User: A lone tyrosine sits in a loop at this site on the human adapter protein SH3BGRL, near a helix rich in charged residues. What suits an antibody Fv to that surface?

Target: VIRVYIASSSGSTAIKKKQQDVLGFLEANKIGFEEKDIAANEENRKWMRENVPENSRPATGYPLPPQIFNESQYRGDYDAFFEARENNAVYAFLGLTAPPGSKEAEVQAKQQA

Starting Fv: VH: EVQLVESGAEVKKPGSSVKVSCKASGGTFSSYAISWVRQAPGQGPEWMGGIIPILGIARYAPKFQGRVTITADDFAGTVYMELSSLRSEDTAMYYCARDSSGWYEFDYWGKGTTVTVSS VL: QSVLTQPPSVSAAPGQKVTISCSGSSSNIGNNYVSWYQQLPGTAPKLLIYENNKRPSGIPDRFSGSKSGTSATLGITGLQTGDEANYYCGTWDSSLSAYVVFGGGTKLTVL

Modelled complex:
Amino acid sequence: VIRVYIASSSGSTAIKKKQQDVLGFLEANKIGFEEKDIAANEENRKWMRENVPENSRPATGYPLPPQIFNESQYRGDYDAFFEARENNAVYAFLGLTAPPGSKEAEVQAKQQA
Amino acid sequence: EVQLVESGAEVKKPGSSVKVSCKASGGTFSSYAISWVRQAPGQGPEWMGGIIPILGIARYAPKFQGRVTITADDFAGTVYMELSSLRSEDTAMYYCARDSSGWYEFDYWGKGTTVTVSS
Amino acid sequence: QSVLTQPPSVSAAPGQKVTISCSGSSSNIGNNYVSWYQQLPGTAPKLLIYENNKRPSGIPDRFSGSKSGTSATLGITGLQTGDEANYYCGTWDSSLSAYVVFGGGTKLTVL
Repeated sequence: VIRVYIASSSGSTAIKKKQQDVLGFLEANKIGFEEKDIAANEENRKWMRENVPENSRPATGYPLPPQIFNESQYRGDYDAFFEARENNAVYAFLGLTAPPGSKEAEVQAKQQA
Repeated sequence: EVQLVESGAEVKKPGSSVKVSCKASGGTFSSYAISWVRQAPGQGPEWMGGIIPILGIARYAPKFQGRVTITADDFAGTVYMELSSLRSEDTAMYYCARDSSGWYEFDYWGKGTTVTVSS
Repeated sequence: QSVLTQPPSVSAAPGQKVTISCSGSSSNIGNNYVSWYQQLPGTAPKLLIYENNKRPSGIPDRFSGSKSGTSATLGITGLQTGDEANYYCGTWDSSLSAYVVFGGGTKLTVL
């Protein structure tokens, strides 16, 4: 299952928009997911920080939501998700098989040919 | 260079409130966690609470819940701590401290400011 | 009263080694990183050890940390008179809501 770490209490317009962009995409494509709110539950924040790879953390400060996992495997942050969407590779980014007939499935079929 | 500077020392009467500020300079203010830690004479440090401004998360130690409020002004680069219903036991050195990793490990501390509560 | 228990004092001669213990529970030391702080007279605490056993830049390797179960240990070798200070352990406690706890401190005297 896809797990998206979010902060419901963030006053940052940028963070709110990024979180909604990710969640809205998953909902629109009927991809099952769980929201993990780091503001409501410190164990969610602890887990997120333990599991974001060191090379994906800022040099100082906290890794910021949204952070995207498939089960316990780190997939990336918003910038990684955005780049994957721009390249028709979101399902691959999530570690999922693209639906038959989708634009992403067509792109992947051409690359294998 | 990162610096944390607390506001000046204060003398207060019992029952009043105090508001102490911590100005952070150098680096990105809103992506750090800033905590308030106090230390009464002859005693160890005592965490009061902390804030992660960009996430809108403030946490307080159970002992201070209801008496302490920690806020941030991102534009001014400043964190505030307000302690109400002051008692003589609140006489202490008050520090602000930065947690850069999110593991509650304070890698930089201000010099501290004294709050004295006496009648 | 501290959630984390430290001996009130330790002492040793210059050049020798001491260890300072910090005892807690599964809700704090058992499941969370432990940090250690040095406080010289009249100064703010200074981070010595983070993530149980790592040293910040500028901290000499004669300071070491370890953790086993619900206990943590600070080791100091090659004692110098400048090491006379109070030493505190700190960690996160999650038994009620997440909050930070410190030990009551250990005064190191170098005789």

Reply: Every structure and binding verdict here comes from computation, not from measurement. Each trial alters the template, the best design so far. Numbering runs sequentially along each chain, and antibody residues are marked heavy or light.

User: Trial 1 makes heavy I52D+R59K in CDR-H2 and light V100E in CDR-L3. What happens?

Reply: The starting Fv has no reliable placement, so its contacts are unknown. This variant is probably a poorer predicted binder. It also fails to settle on the target, leaving no contacts to explain why.

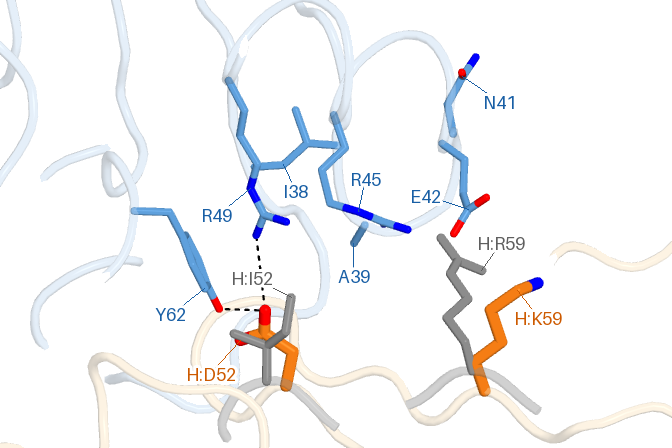
Heavy I52D+R59K is shown with old side chains gray, new ones orange and target residues, including Glu42, Arg45 and Tyr62, blue. The close-ups each come from a single predicted structure, whose polar contacts are dashed; the description keeps to bonds found in a majority of the models.

User: Trial 2 pairs heavy R59K with heavy E105A+Y108I in CDR-H3.

Reply: The prediction is essentially unchanged. Placement is still uncertain, and the starting Fv remains the template.

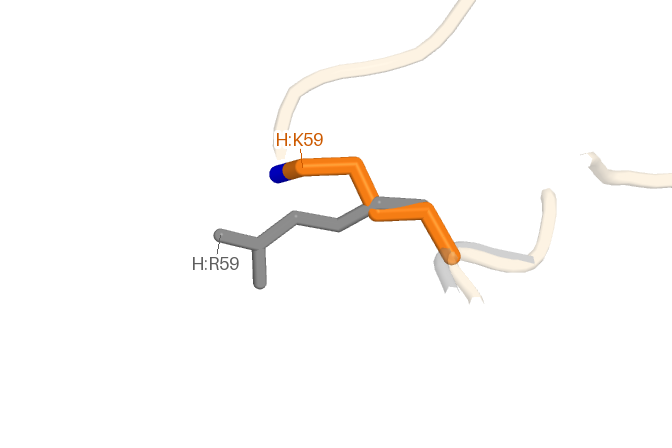
Heavy R59K is shown with the old binder laid onto the new pose and no target residue near enough to draw.

User: What about trial 3, heavy S31N+R98K, in CDR-H1 and CDR-H3?

Reply: This is a predicted gain and becomes the template. A defined pose emerges, with heavy Asn31 hydrogen-bonding to the backbone of target Thr60 and resting against Gly61 and Leu64. Heavy Lys98 makes no lasting contact. The longer amide may reach a loop that serine cannot, but neither substitution is tested alone.

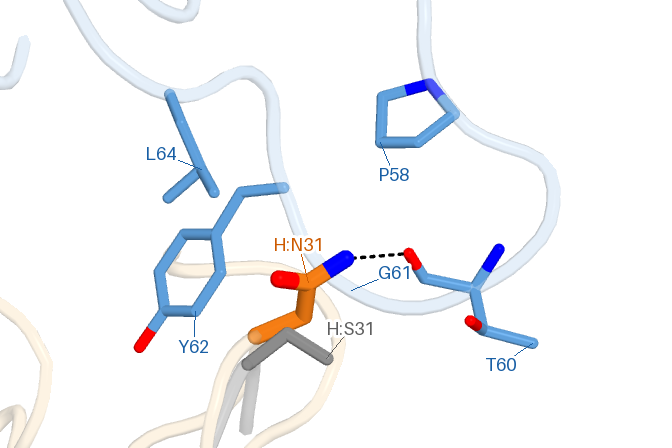
Heavy S31N is shown beside target Thr60, Gly61 and Leu64.

User: Trial 4 is heavy N31S+R59K+E105D.

Reply: Heavy Asn31 holds the target's Thr60 loop, heavy Arg59 lies against target Glu42, and heavy Glu105 has no stable partner. The combination is predicted to be damaging. The defined pose disappears even with heavy Lys98 retained, though the blame cannot be divided.

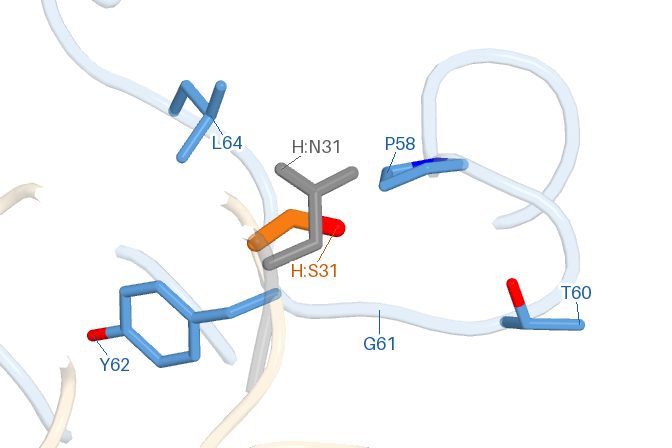
Heavy N31S is shown with target Thr60, Gly61 and Leu64.

User: And trial 5, heavy N31S+R59K+K98R?

Reply: It replaces the same contacting residues, along with heavy Lys98, which has no partner. A predicted loss is probable, and placement is again unresolved. Both this trial and the previous one fit a role for heavy Asn31, but both also carry heavy R59K.

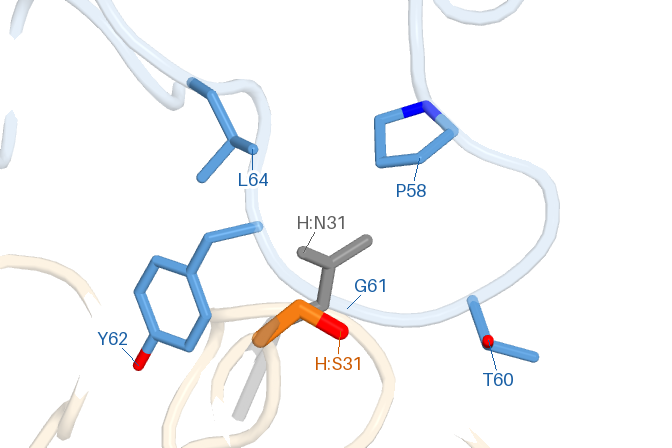
Heavy N31S is shown near target Pro58, Thr60 and Tyr62.

User: Trial 6 combines heavy R59K with light V100E.

Reply: Heavy Arg59 leans on target Glu42, while light Val100 makes no consistent contact. The variant is a slightly poorer predicted binder. Heavy Lys59 only grazes Glu42, and light Glu100 finds no partner. Arginine's broad guanidinium group may cover that acid better, although contacts also shift elsewhere.

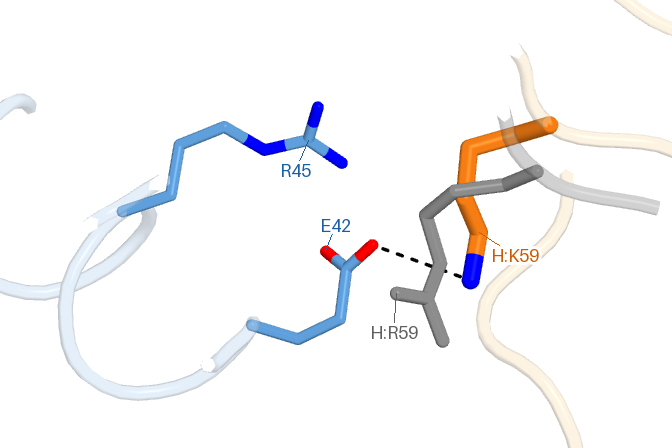
Heavy R59K is shown with target Glu42 and Arg45.

User: How does light N32D, in CDR-L1, fare in trial 7?

Reply: Light Asn32 just brushes target Lys46. The substitution is predicted to be tolerated, without benefit, so the template stays. Light Asp32 forms a salt bridge with Lys46, whose value may be offset by the cost of stripping water from both charges.

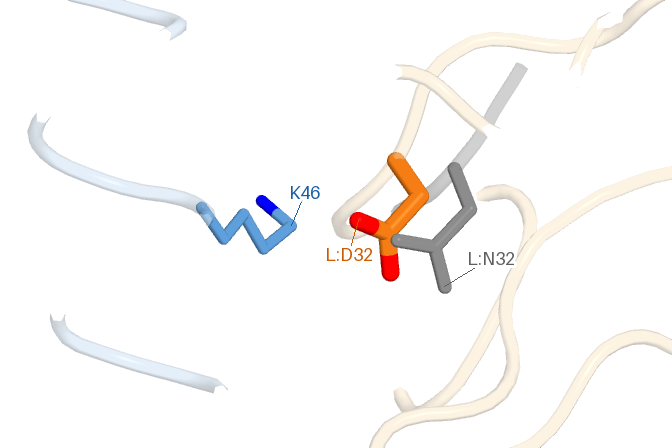
Light N32D is shown next to target Lys46.

User: Trial 8 makes heavy A58T+W103Y+Y104W, across CDR-H2 and CDR-H3.

Reply: Heavy Ala58 has no regular contact, heavy Trp103 lies on target Arg49 and Glu50, and heavy Tyr104 hydrogen-bonds to target Glu42 and Arg45. The result is a better predicted binder and the new template.

Heavy Tyr103 keeps the same packing, heavy Trp104 bonds only to target Glu42, and heavy Thr58 stays unengaged. Elsewhere, the backbone of heavy Gly56 gains a bond to target Ser9. The exchanged rings may seat the loops better, but the credit belongs to the set.

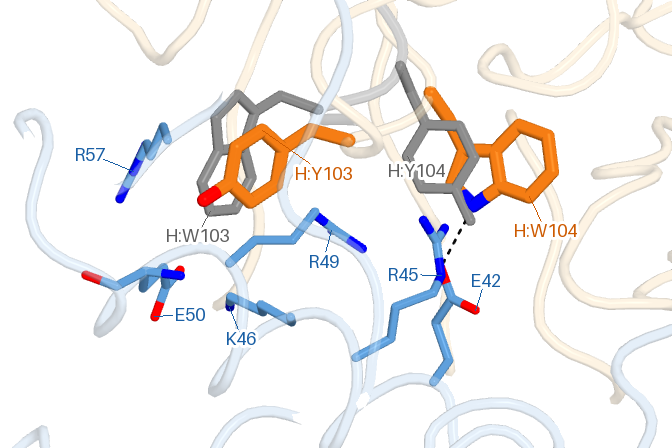
Heavy W103Y+Y104W is shown against target Glu42, Arg45, Arg49 and Glu50.

User: Trial 9 brings heavy I52M+Y103W and, in CDR-L1, light N31D.

Reply: Heavy Ile52 touches target Arg45, heavy Tyr103 covers target Arg49 and Glu50, and the backbone of light Asn31 bonds to target Lys46. Predicted binding stays about level, and nothing is carried forward. Those contacts persist, while heavy Met52 adds target Tyr62 and heavy Trp103 adds target Lys46. Extra contact apparently need not mean a better fit.

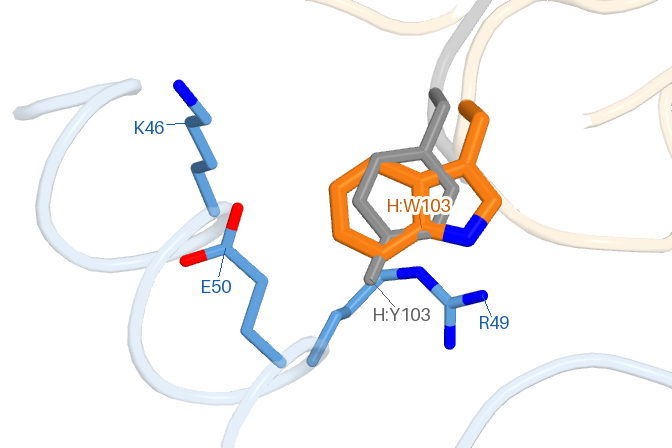
Heavy Y103W is shown with target Lys46, Arg49 and Glu50.

User: What does trial 10, heavy Y32Q+G56T, do?

Reply: Heavy Tyr32, in CDR-H1, rests on target Gly61, and heavy Gly56, in CDR-H2, bonds through its backbone to target Ser9. The pair is predicted to be slightly advantageous and enters the template.

Heavy Thr56 keeps that bond and adds one to the backbone of target Gly11, while heavy Gln32 only skims the target's Gly61 loop. Heavy Ile57 and Arg59 also engage target Ile38. The new hydroxyl plausibly helps, though its effect is not isolated.

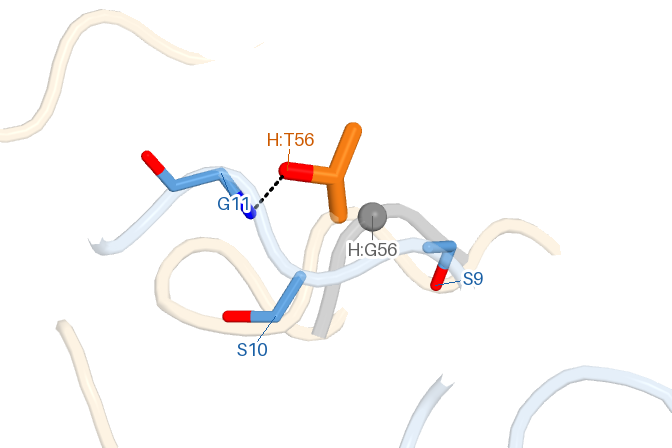
Heavy G56T is shown beside target Ser9, Ser10 and Gly11.

User: Trial 11 is light E51D, in CDR-L2.

Reply: Light Glu51 has no persistent contact with the target. Shortening it is predicted to be neutral, and the template stands. The aspartate is equally unengaged, which may explain the indifference, although light Ser94 loses its bond to target Glu43.

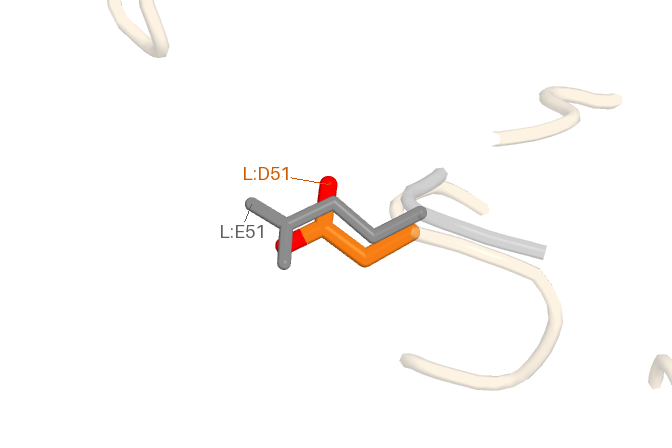
Light E51D is shown with no target residue within drawing range.

User: And heavy W104Y in trial 12?

Reply: Heavy Trp104 hydrogen-bonds to target Glu42. Replacing it brings a predicted loss. Tyrosine bonds to both Glu42 and Arg45, but the backbone of heavy Gly102 trades target Arg45 for Tyr62, and heavy Arg59 releases the backbone of target Ile38. The larger indole may position its neighbours better, which suggests it contributes in trial 8.

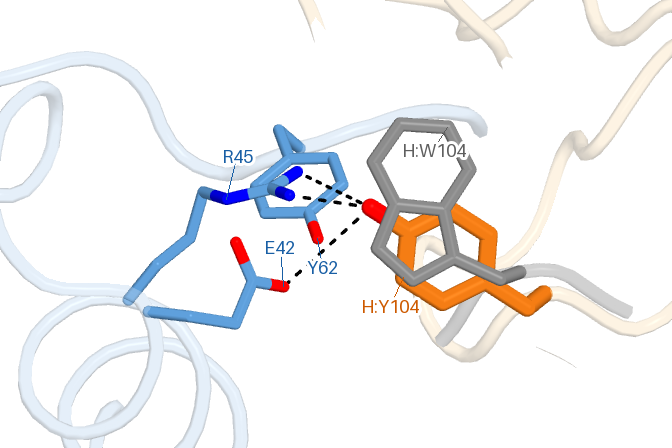
Heavy W104Y is shown with target Glu42, Arg45 and Tyr62.

User: Trial 13 makes heavy I52W.

Reply: Heavy Ile52 now sits against target Arg45 and Tyr62. The variant is a far poorer predicted binder. It has no dependable pose, perhaps because the rigid, bulky ring cannot fit beside those side chains.

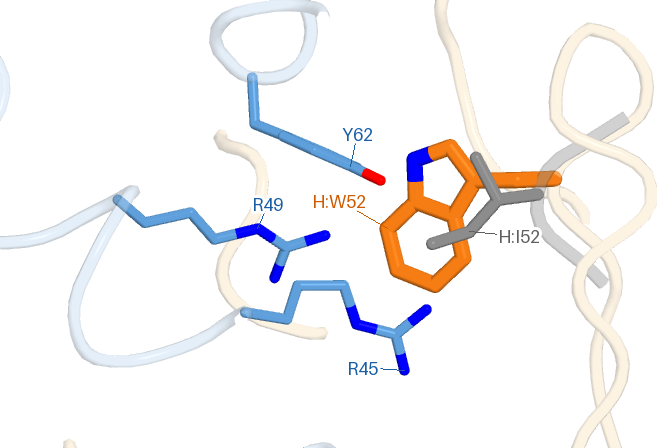
Heavy I52W is shown near target Arg45, Arg49 and Tyr62.

User: Trial 14 joins heavy Y103W+W104Y with light S94R in CDR-L3.

Reply: Heavy Tyr103 meets target Arg49 and Glu50, heavy Trp104 bonds to target Glu42, and light Ser94 bonds to target Glu43. The predicted loss is large.

Both rings keep their partners, and heavy Tyr104 adds target Arg45. Light Arg94 forms a salt bridge with target Glu43 but presses against the like-charged Lys46, and heavy Leu55 loses its hold on target Ala7 and Ser10. Repulsion may compound the cost already seen for heavy W104Y.

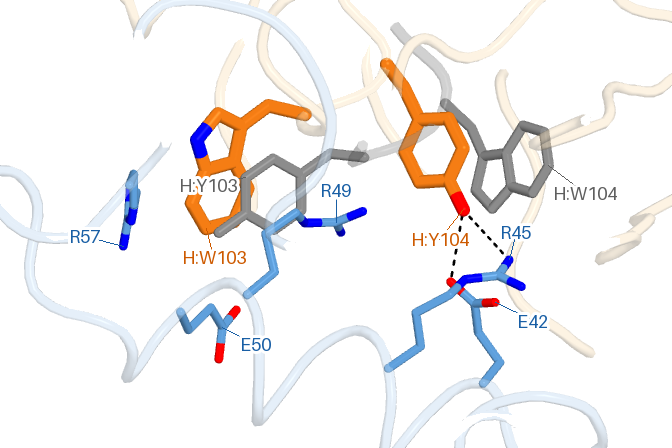
Heavy Y103W+W104Y is shown with target Glu42, Arg45, Arg49 and Glu50.

User: What about heavy I52M in trial 15?

Reply: The isoleucine again starts against target Arg45 and Tyr62. Methionine is predicted to be tolerated, with no real change, and is not adopted. It keeps both partners, so a flexible hydrophobic chain seems to fit where tryptophan does not.

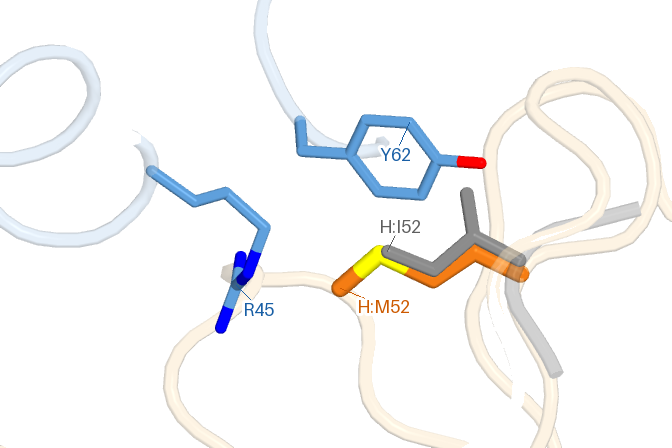
Heavy I52M is shown beside target Arg45 and Tyr62.

User: Which design comes out best?

Reply: The template from trial 10, carrying heavy S31N+Y32Q+G56T+A58T+R98K+W103Y+Y104W. It is a far better predicted binder than the start, with moderate confidence in its modelled interface.

Final Fv: VH: EVQLVESGAEVKKPGSSVKVSCKASGGTFSNQAISWVRQAPGQGPEWMGGIIPILTITRYAPKFQGRVTITADDFAGTVYMELSSLRSEDTAMYYCAKDSSGYWEFDYWGKGTTVTVSS VL: QSVLTQPPSVSAAPGQKVTISCSGSSSNIGNNYVSWYQQLPGTAPKLLIYENNKRPSGIPDRFSGSKSGTSATLGITGLQTGDEANYYCGTWDSSLSAYVVFGGGTKLTVL

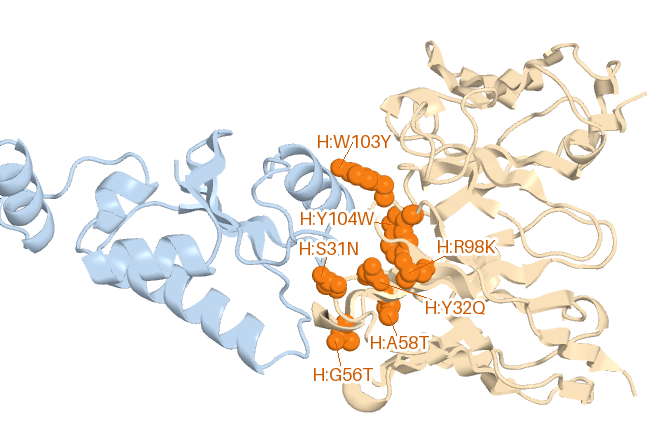
The whole final complex is shown with the target pale blue, the binder pale orange and side chains differing from the start as orange spheres.

User: So what does this target want from a binder?

Reply: The predictions favor a hydrophobic CDR-H2. Heavy Leu55 lies among target Ala7, Tyr62, Leu64 and Pro65, supported by heavy Ile54 and Ile57, though none of these is varied. Heavy position 52 suits isoleucine or methionine.

Around that patch, they favor polar side chains that reach the target's backbone: heavy Asn31 to Thr60, heavy Thr56 to Gly11, and heavy Arg59 to Ile38 and Ala39, with a salt bridge to Glu42. The evidence for these comes from combined substitutions.

On the charged helix, the clearest preference is tryptophan over tyrosine at heavy 104, while heavy 103 appears to accept either ring. Small, neutral polar residues, light Asn32 and Ser94, suffice opposite target Lys46 and Glu43.

The predictions discourage a bulky ring at heavy 52 and, less certainly, lysine at heavy 59 or positive charge near target Lys46. An added salt bridge or hydrogen bond does not ensure a predicted gain, so check what happens to the contacts around it.